The target is subunit IIA of a PTS sugar transporter from Pediococcus acidilactici. The site is a patch of helices and loops with a little strand, where hydrophobic side chains lie among polar and charged ones. The binder is a helical miniprotein of 77 residues.

Target sequence: MDPQLIQIDSVKKSYVTVLEEIVGSLTKQNILVNNPKILEMLVEREKMASTALNVVAIPHIAPNYVQKSAIALWLVPQGVQWLGNTVYVVIFLALTREQVAASREVYKILNRMVENTAFCQQLAQVATASKAMEHIQKFIQKEGD

Starting binder sequence: NMEKEIKEFLKEMYKEEHMLLIGGFLLIDAIKELPDKEAKKFLKVVEEVLDEFEKEDPKNKYTKDVKKYLKKVLKSL

Structure prediction before any mutation:
Amino acid sequence: MDPQLIQIDSVKKSYVTVLEEIVGSLTKQNILVNNPKILEMLVEREKMASTALNVVAIPHIAPNYVQKSAIALWLVPQGVQWLGNTVYVVIFLALTREQVAASREVYKILNRMVENTAFCQQLAQVATASKAMEHIQKFIQKEGD
Amino acid sequence: NMEKEIKEFLKEMYKEEHMLLIGGFLLIDAIKELPDKEAKKFLKVVEEVLDEFEKEDPKNKYTKDVKKYLKKVLKSL
């Protein structure tokens, strides 16, 4: 995971603003195509069926809009209301079509994160992207035994 | 063969509770952006697999949630 894709956001924001910031960051990095409809599509997708699971939101975009695969992590210590859930960790999946099928280990890690509220809340409290990566790496190592 | 890959992927996701939601949503969201005829074809394959899962475990909340979303997507095509 690239440290430049980890953001710690201590300012209270709406989930729409969080999505807008993620899309802006990924577009600037040439991960997403530059398409003004992407934000609208993401918000509409959340309204159809929220991507929030426990205290984690997992927004994602269709491969048609992805130039290269990436996972972005937004940590929100104060929490953000994601429709019916308060989430502290936002994990945006920008996966190419091949990577959607090939990322089974990622889905296992995400599943275990979603099930571990204490880990997610602790992760959201780290001060730096480097510390966030350290916490995630330790979590992955423990779950793999 | 995409049909075979869809079936194998969904069976793998079904092994753990939230994996079906995460993997199922990602798969449906990827397929729905294909041309409409192709999207409908492969979303029907997804529906068939989810129906099988529901028959095996009718009380599985995650299968029901993915099926609800799939029906909304099929309506929008």

Every structure and every effect on binding here is a computed estimate, and none has been measured. Each mutant is compared with the baseline, the best binder so far, and its replacements are kept only if it improves on it.

What would you expect L21Q and L26V to do to binding? In the binder's second helix, Leu21 grazes the target's Leu53, while Leu26 rests against its His60, Leu93 and Tyr107.

Probably strengthen it, and this mutant becomes the baseline. Gln21 lies against the target's Leu53 and hydrogen-bonds to its Asn111, although binder His18 loses a hydrogen bond to that asparagine. Val26 trades the target's Leu93 for Val100. An amide may suit this partly polar spot, but neither replacement is tested alone.

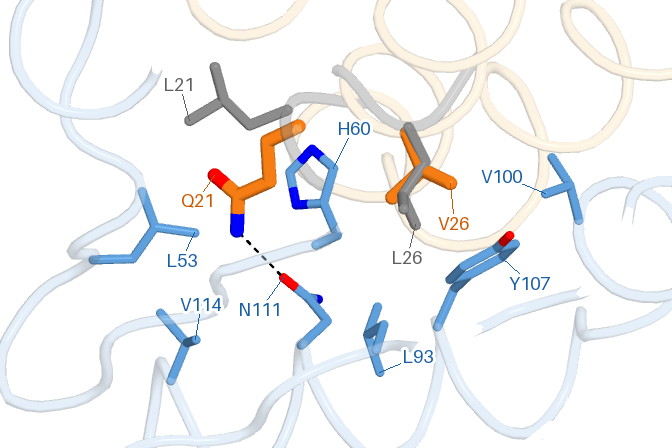
L21Q and L26V near the target's Leu53, His60, Tyr107 and Asn111, with old side chains gray, new ones orange and target residues blue. Throughout, dashed lines are the polar contacts of just the one model drawn; the text goes by what most predictions agree on, which may be fewer bonds.

Do E17P and D29A hurt binding? The binder's Glu17, in a loop, hardly reaches the target's Asn111. Asp29, in the second helix, forms a salt bridge with the target's Arg45 and a hydrogen bond with its His60.

Yes, predicted binding is much weaker. Ala29 can make neither bond, and Pro17 stays at the fringe of the interface. The lost polar bonds are a likely cause, though proline may also strain the loop.

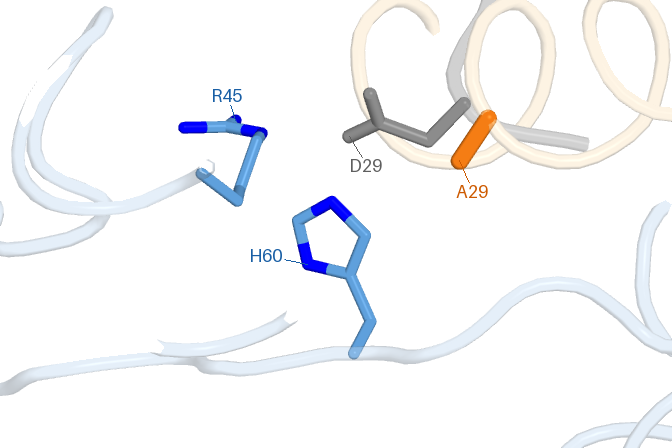
D29A with the target's Arg45 and His60.

Which way do I22K and V26L shift affinity? The binder's Ile22 sits among the target's Ile58, Tyr107, Leu110 and Asn111, and Val26, a turn along, meets its His60, Val100 and Tyr107.

Sharply downward, by prediction, and no reliable bound arrangement emerges. Burying a charged lysine among mostly hydrophobic neighbors is the likelier problem, since the starting binder already accommodates Leu26.

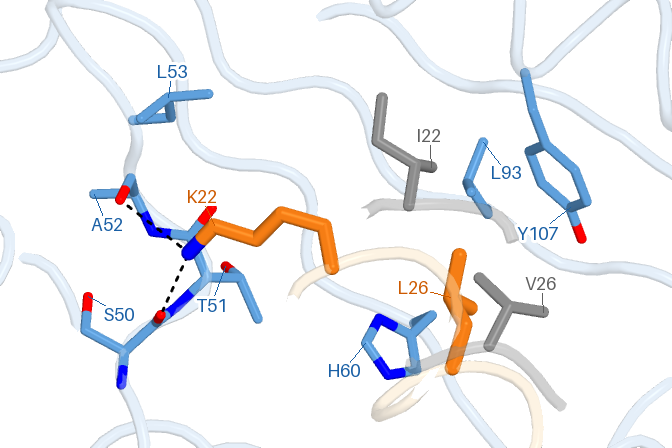
I22K and V26L near the target's Leu53, His60, Leu93 and Tyr107.

What should I22M do to binding, given the binder isoleucine's contacts with the target's Ile58, Tyr107, Leu110 and Asn111?

Probably nothing. Met22 keeps most of those neighbors, exchanging the target's Tyr107 for Leu53. A flexible hydrophobic side chain of similar size seems to fill the space about as well.

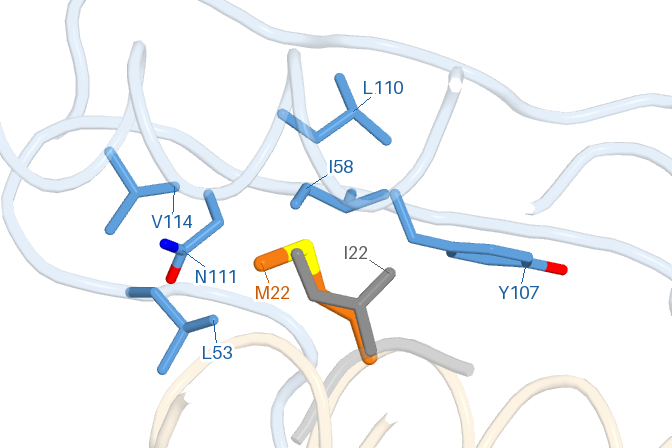
I22M among the target's Leu53, Ile58, Tyr107 and Leu110.

Is binding harmed by M19Y and G23W? In the binder's second helix, Met19 leans on the target's Tyr107 and Lys108, and Gly23 just brushes that tyrosine.

Yes, the predicted loss is large. Trp23 reaches the target's Tyr107, but binder Ile22 loses it, and Tyr19 gives up both former partners for the target's Asn111. Two bulky rings may crowd a place where the helix needs to lie close.

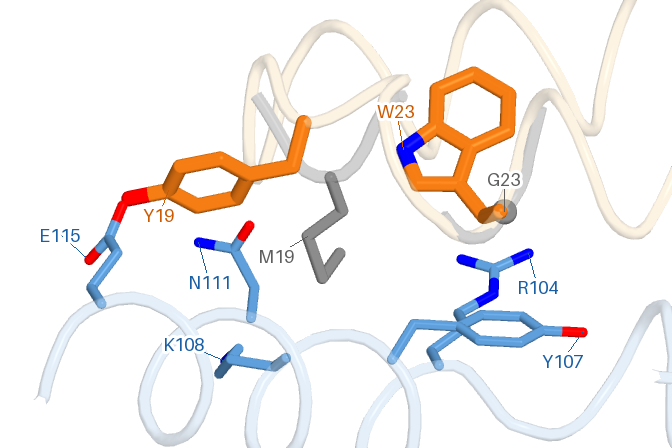
M19Y and G23W near the target's Tyr107, Lys108 and Asn111.

In which direction do E12D, D29Y and E33R move affinity? Glu12, in the binder's first helix, pairs with the target's Arg104. Asp29 bonds to the target's Arg45 and His60, and Glu33 touches its Ala62 and hydrogen-bonds to Asn64 through backbone.

Predicted affinity falls steeply, with no dependable placement of the binder. Shortening one acid, removing another and reversing the charge of a third plausibly suits this arginine-bearing surface poorly, but the blame cannot be divided.

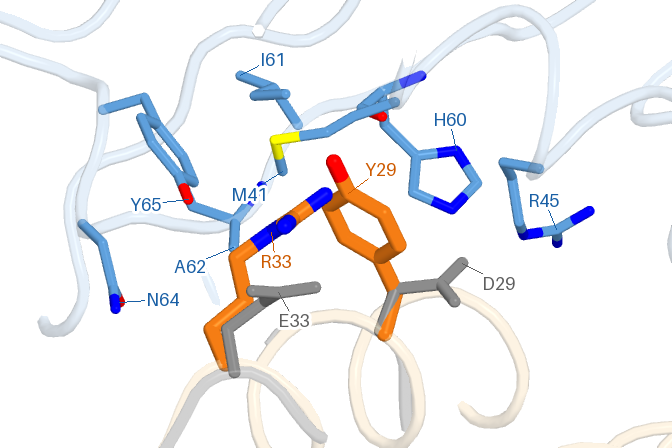
D29Y and E33R laid onto the earlier design's pose, near the target's Arg45, His60, Ala62 and Asn64.

What would you expect from Q21E and I22F? The binder's Gln21 contacts the target's Leu53 and hydrogen-bonds to its Asn111, while Ile22 occupies the patch around the target's Ile58 and Leu110.

Probably much weaker binding. Glu21 loses the hydrogen bond and nearly leaves the target's Leu53. Phe22 touches more of the target, adding Leu53 and Val114, so extra contact is no guarantee of improvement. The ring may be too bulky, or the new charge poorly accommodated.

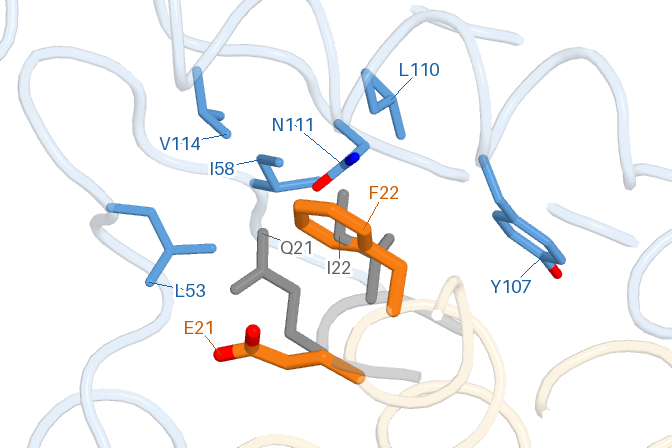
Q21E and I22F near the target's Leu53, Ile58, Asn111 and Val114.

Do D29H and E33V hurt binding? The binder's Asp29 bonds to the target's Arg45 and His60, and Glu33 meets its Ala62 and Asn64.

Yes, severely, according to the prediction. His29 lies against the target's Arg45, His60 and Ala62 without the salt bridge or hydrogen bond, and Val33 touches its Asn64 without bonding. Simple contact appears to be a poor substitute for what these acids supply.

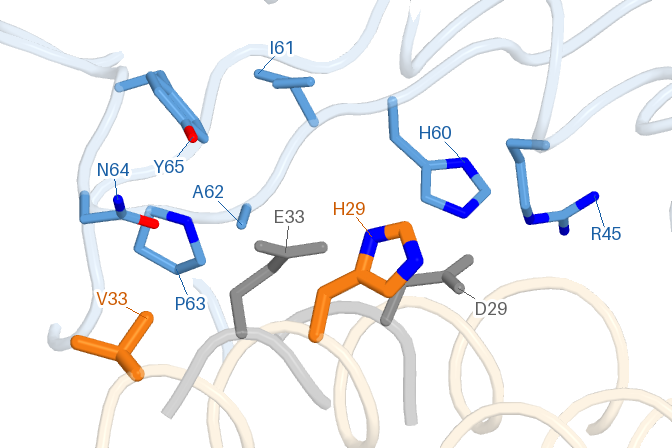
D29H and E33V near the target's Arg45, His60, Ala62 and Asn64.

Which way does K72R shift affinity? Lys72, in the binder's fourth helix, rests on the target's Met48 and hydrogen-bonds to its backbone.

Neither way; affinity is likely unchanged. Arg72 reproduces both interactions, so either long, positive side chain seems to serve.

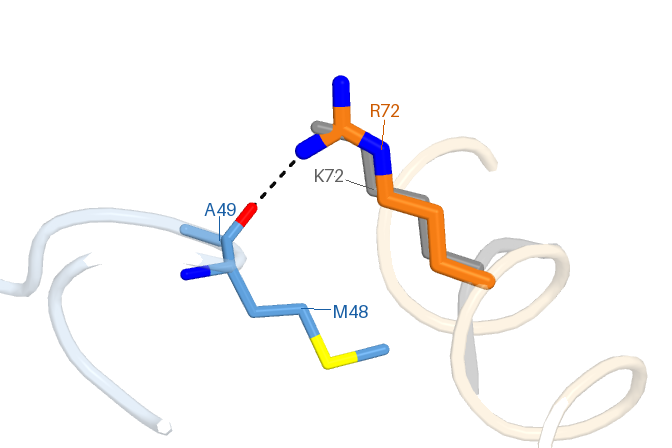
K72R with the target's Met48 and Ala49.

What, if anything, should F25L do to binding? Phe25, in the binder's second helix, only skims the target's Arg45 and His60.

Probably nothing. Leu25 is just as distant from both, which suggests that the ring contributes little in this pose.

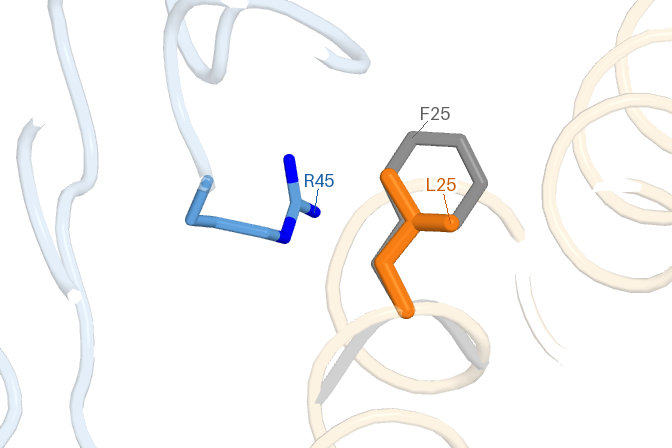
F25L beside the target's Arg45.

Do D29N and V73L weaken binding? The binder's Asp29 pairs with the target's Arg45 and hydrogen-bonds to its His60. Val73, in the fourth helix, has only a glancing contact with the target's Met48.

Yes, modelled binding is weaker. Asn29 still touches the target's His60 but makes neither bond, while Leu73 remains marginal. Asparagine has nearly the shape of aspartate, so the missing charge is the likely explanation.

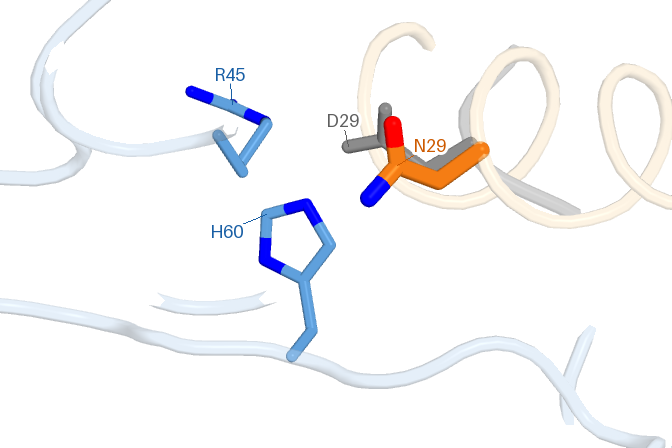
D29N with the target's Arg45 and His60.

Where does D29A alone take affinity, given the binder aspartate's bonds to the target's Arg45 and His60?

Downward; affinity likely drops. Ala29 scarcely reaches the target's His60 and Ala62, and both bonds are gone. This isolates the value of the aspartate on this baseline. The predicted loss is smaller than with E17P included, suggesting that the proline has its own cost.

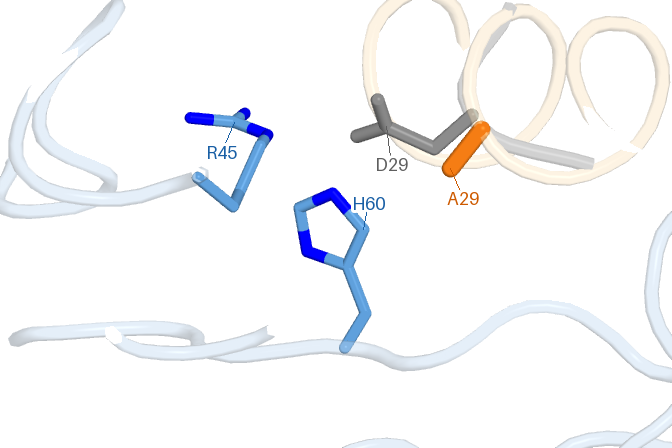
D29A alone, beside the target's Arg45 and His60.

What would you expect F9E to do to binding? Phe9, in the binder's first helix, lies against the target's Ala101 and Tyr107.

Probably weaken it. Glu9 gains a salt bridge to the target's Arg104, but binder Glu12 loses its own bridge there. Position 9 also leaves the target's Tyr107, as do binder Met19 and Ile22. The ring probably supports a hydrophobic cluster that a rearranged charge pair cannot replace.

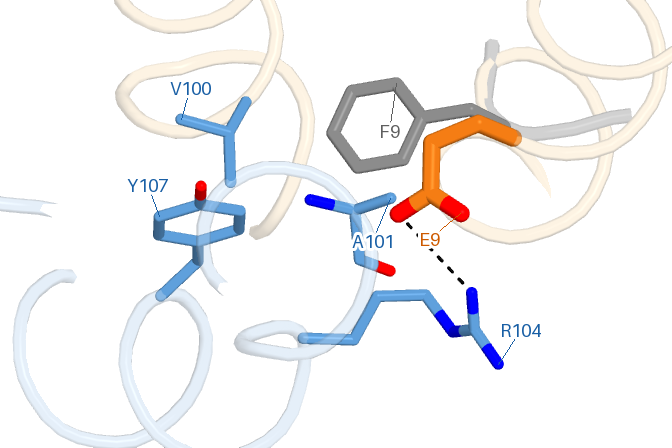
F9E near the target's Ala101, Arg104 and Tyr107.

Does Y69K hurt binding? Tyr69, in the binder's fourth helix, hydrogen-bonds to the target's Arg45 and nestles against that residue, Met48 and Ala49.

No, it is predicted to help, and this mutant becomes the baseline. Lys69 touches only the target's Met48, but the binder shifts position. Its Gln21 now hydrogen-bonds to the target's Arg45, and its His18 to the backbone of the target's Thr51, while some hydrophobic contacts lapse. Removing the ring may let the binder settle better, since the lysine's own contact does not explain the gain.

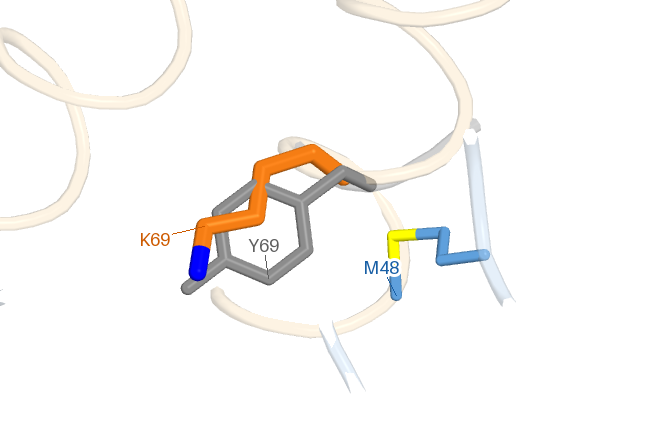
Y69K beside the target's Met48, with the old binder laid onto the new pose.

In which direction does E5D move affinity? Glu5, early in the binder's first helix, has only a faint contact with the target's Arg104.

Neither; predicted affinity holds steady. Asp5 gains a hydrogen bond with that arginine involving backbone, which apparently counts for little at the edge of the site.

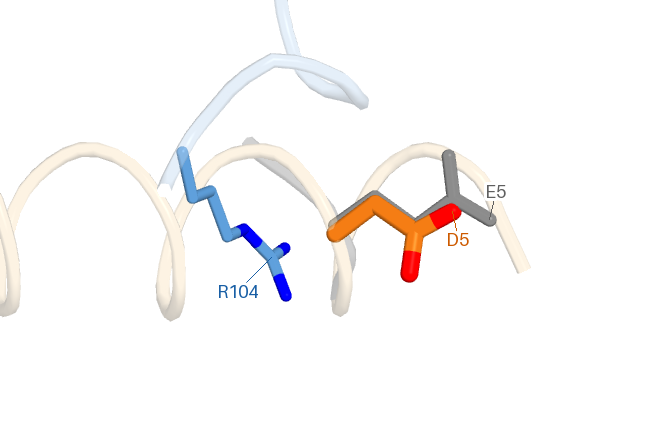
E5D with the target's Arg104.

What should E33K do to binding? In the current pose, the binder's Glu33 lies along the target's Pro63 and Asn64 and hydrogen-bonds to the asparagine's backbone.

Probably weaken it greatly, and no convincing complex is modelled. Lysine cannot accept a hydrogen bond as a carboxylate does, and its positive charge may be repelled by the target's nearby Arg97.

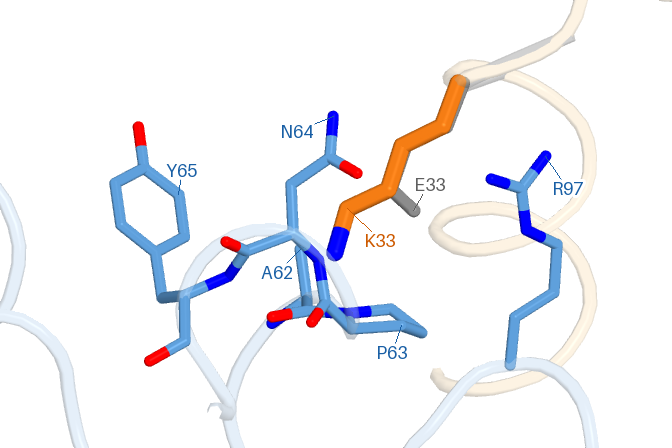
E33K laid onto the earlier design's pose, near the target's Pro63, Asn64 and Arg97.

Is binding harmed by E8F and Q21Y? Glu8, in the binder's first helix, grazes the target's Arg104. Gln21 hydrogen-bonds to the target's Arg45 and to the backbone of its Ser50.

Yes, the computed loss is large. Phe8 settles against the target's Arg104, and binder Glu12 loses its salt bridge there. Tyr21 bonds to the backbone of the target's Ala49 and Ser50 but not to Arg45, and binder His18 lets go of the target's Thr51. The rings seem to disrupt polar bonds worth more than their added contacts.

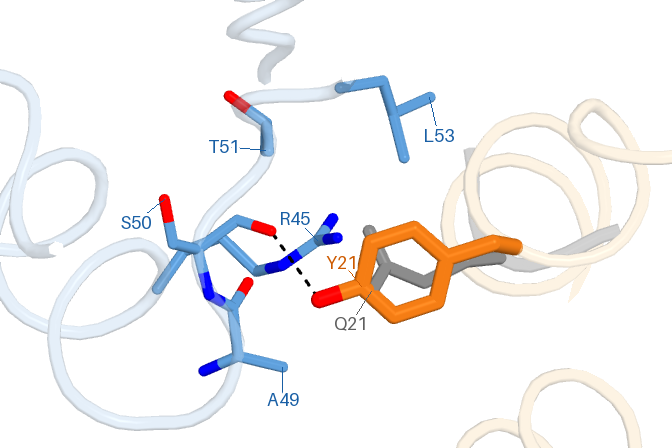
Q21Y near the target's Arg45, Ala49, Ser50 and Leu53.

Which way do E16L, V26L and D65E shift affinity? Glu16, in the binder's first helix, touches the target's Lys108 and hydrogen-bonds to its Asn111. Val26 meets the target's His60 and Val100, and Asp65, in the fourth helix, meets its Ala49.

Upward; affinity likely rises, and this mutant becomes the baseline. Leu16 gives up the hydrogen bond but adds the target's Tyr107 to its contacts, while Leu26 and Glu65 keep their predecessors' partners. More hydrophobic cover for the tyrosine is a plausible reason, although no replacement is isolated.

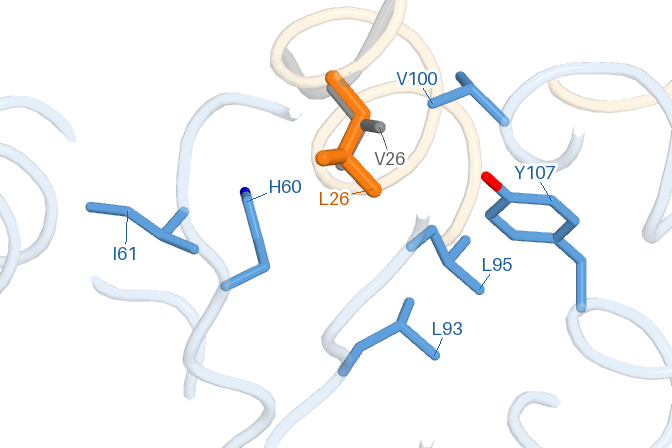
V26L near the target's His60, Leu93, Val100 and Tyr107.

What would you expect E33D to do to binding? The binder's Glu33 now forms a salt bridge with the target's Arg97, as well as touching its Pro63 and hydrogen-bonding to the backbone of its Asn64.

Probably nothing. The shorter Asp33 touches only the target's Asn64 and loses both bonds, so the contacts do not explain the tolerance. Alongside the lysine result, this suggests that charge matters more here than exact reach.

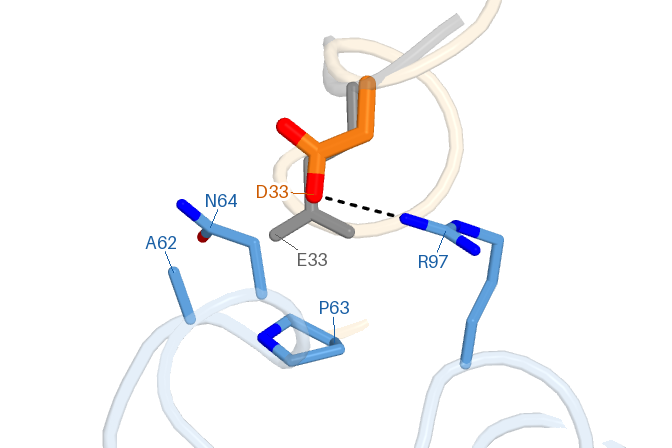
E33D near the target's Pro63, Asn64 and Arg97.

The best design carries E16L, L21Q, D65E and Y69K, with position 26 back at its original leucine. It is predicted to bind far better than the starting binder, and its interface is modelled with confidence.

Its sequence is: NMEKEIKEFLKEMYKLEHMLQIGGFLLIDAIKELPDKEAKKFLKVVEEVLDEFEKEDPKNKYTKEVKKKLKKVLKSL

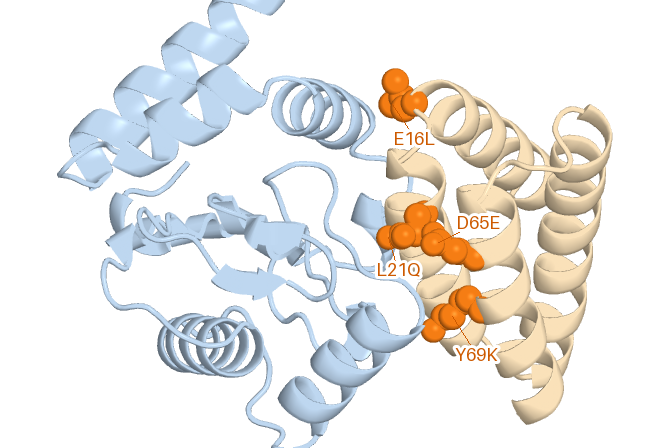
The whole final complex, with the target pale blue, the binder pale orange and side chains that differ from the start as orange spheres.

What, then, does this target want from a binder? The predictions favor hydrophobic side chains around the target's Tyr107, supplied by binder Phe9, Met13, Leu16 and Met19. Binder position 22, by the target's Ile58, takes isoleucine or methionine, and position 26, by its His60 and Val100, accommodates leucine or valine.

Around that core, they favor acids at binder positions 12, 29 and 33. Glu12 pairs with the target's Arg104 and Lys108, and Glu33 with its Arg97. The case for Asp29 comes from the earlier pose, since in the final one it only touches the target's Ala62. Binder His18 and Gln21 supply hydrogen bonds to the target's loop at Ser50 and Thr51, with Gln21 also reaching Arg45. Beside the target's Met48, lysine is preferred to tyrosine at binder position 69, and lysine or arginine serves at 72.

The predictions argue against an acid at binder position 9, removing the charge at 29, and a positive charge at 33. Lysine at 22 and new aromatic rings at 8, 19, 21, 22 or 23 also look risky, although each appears only alongside another replacement.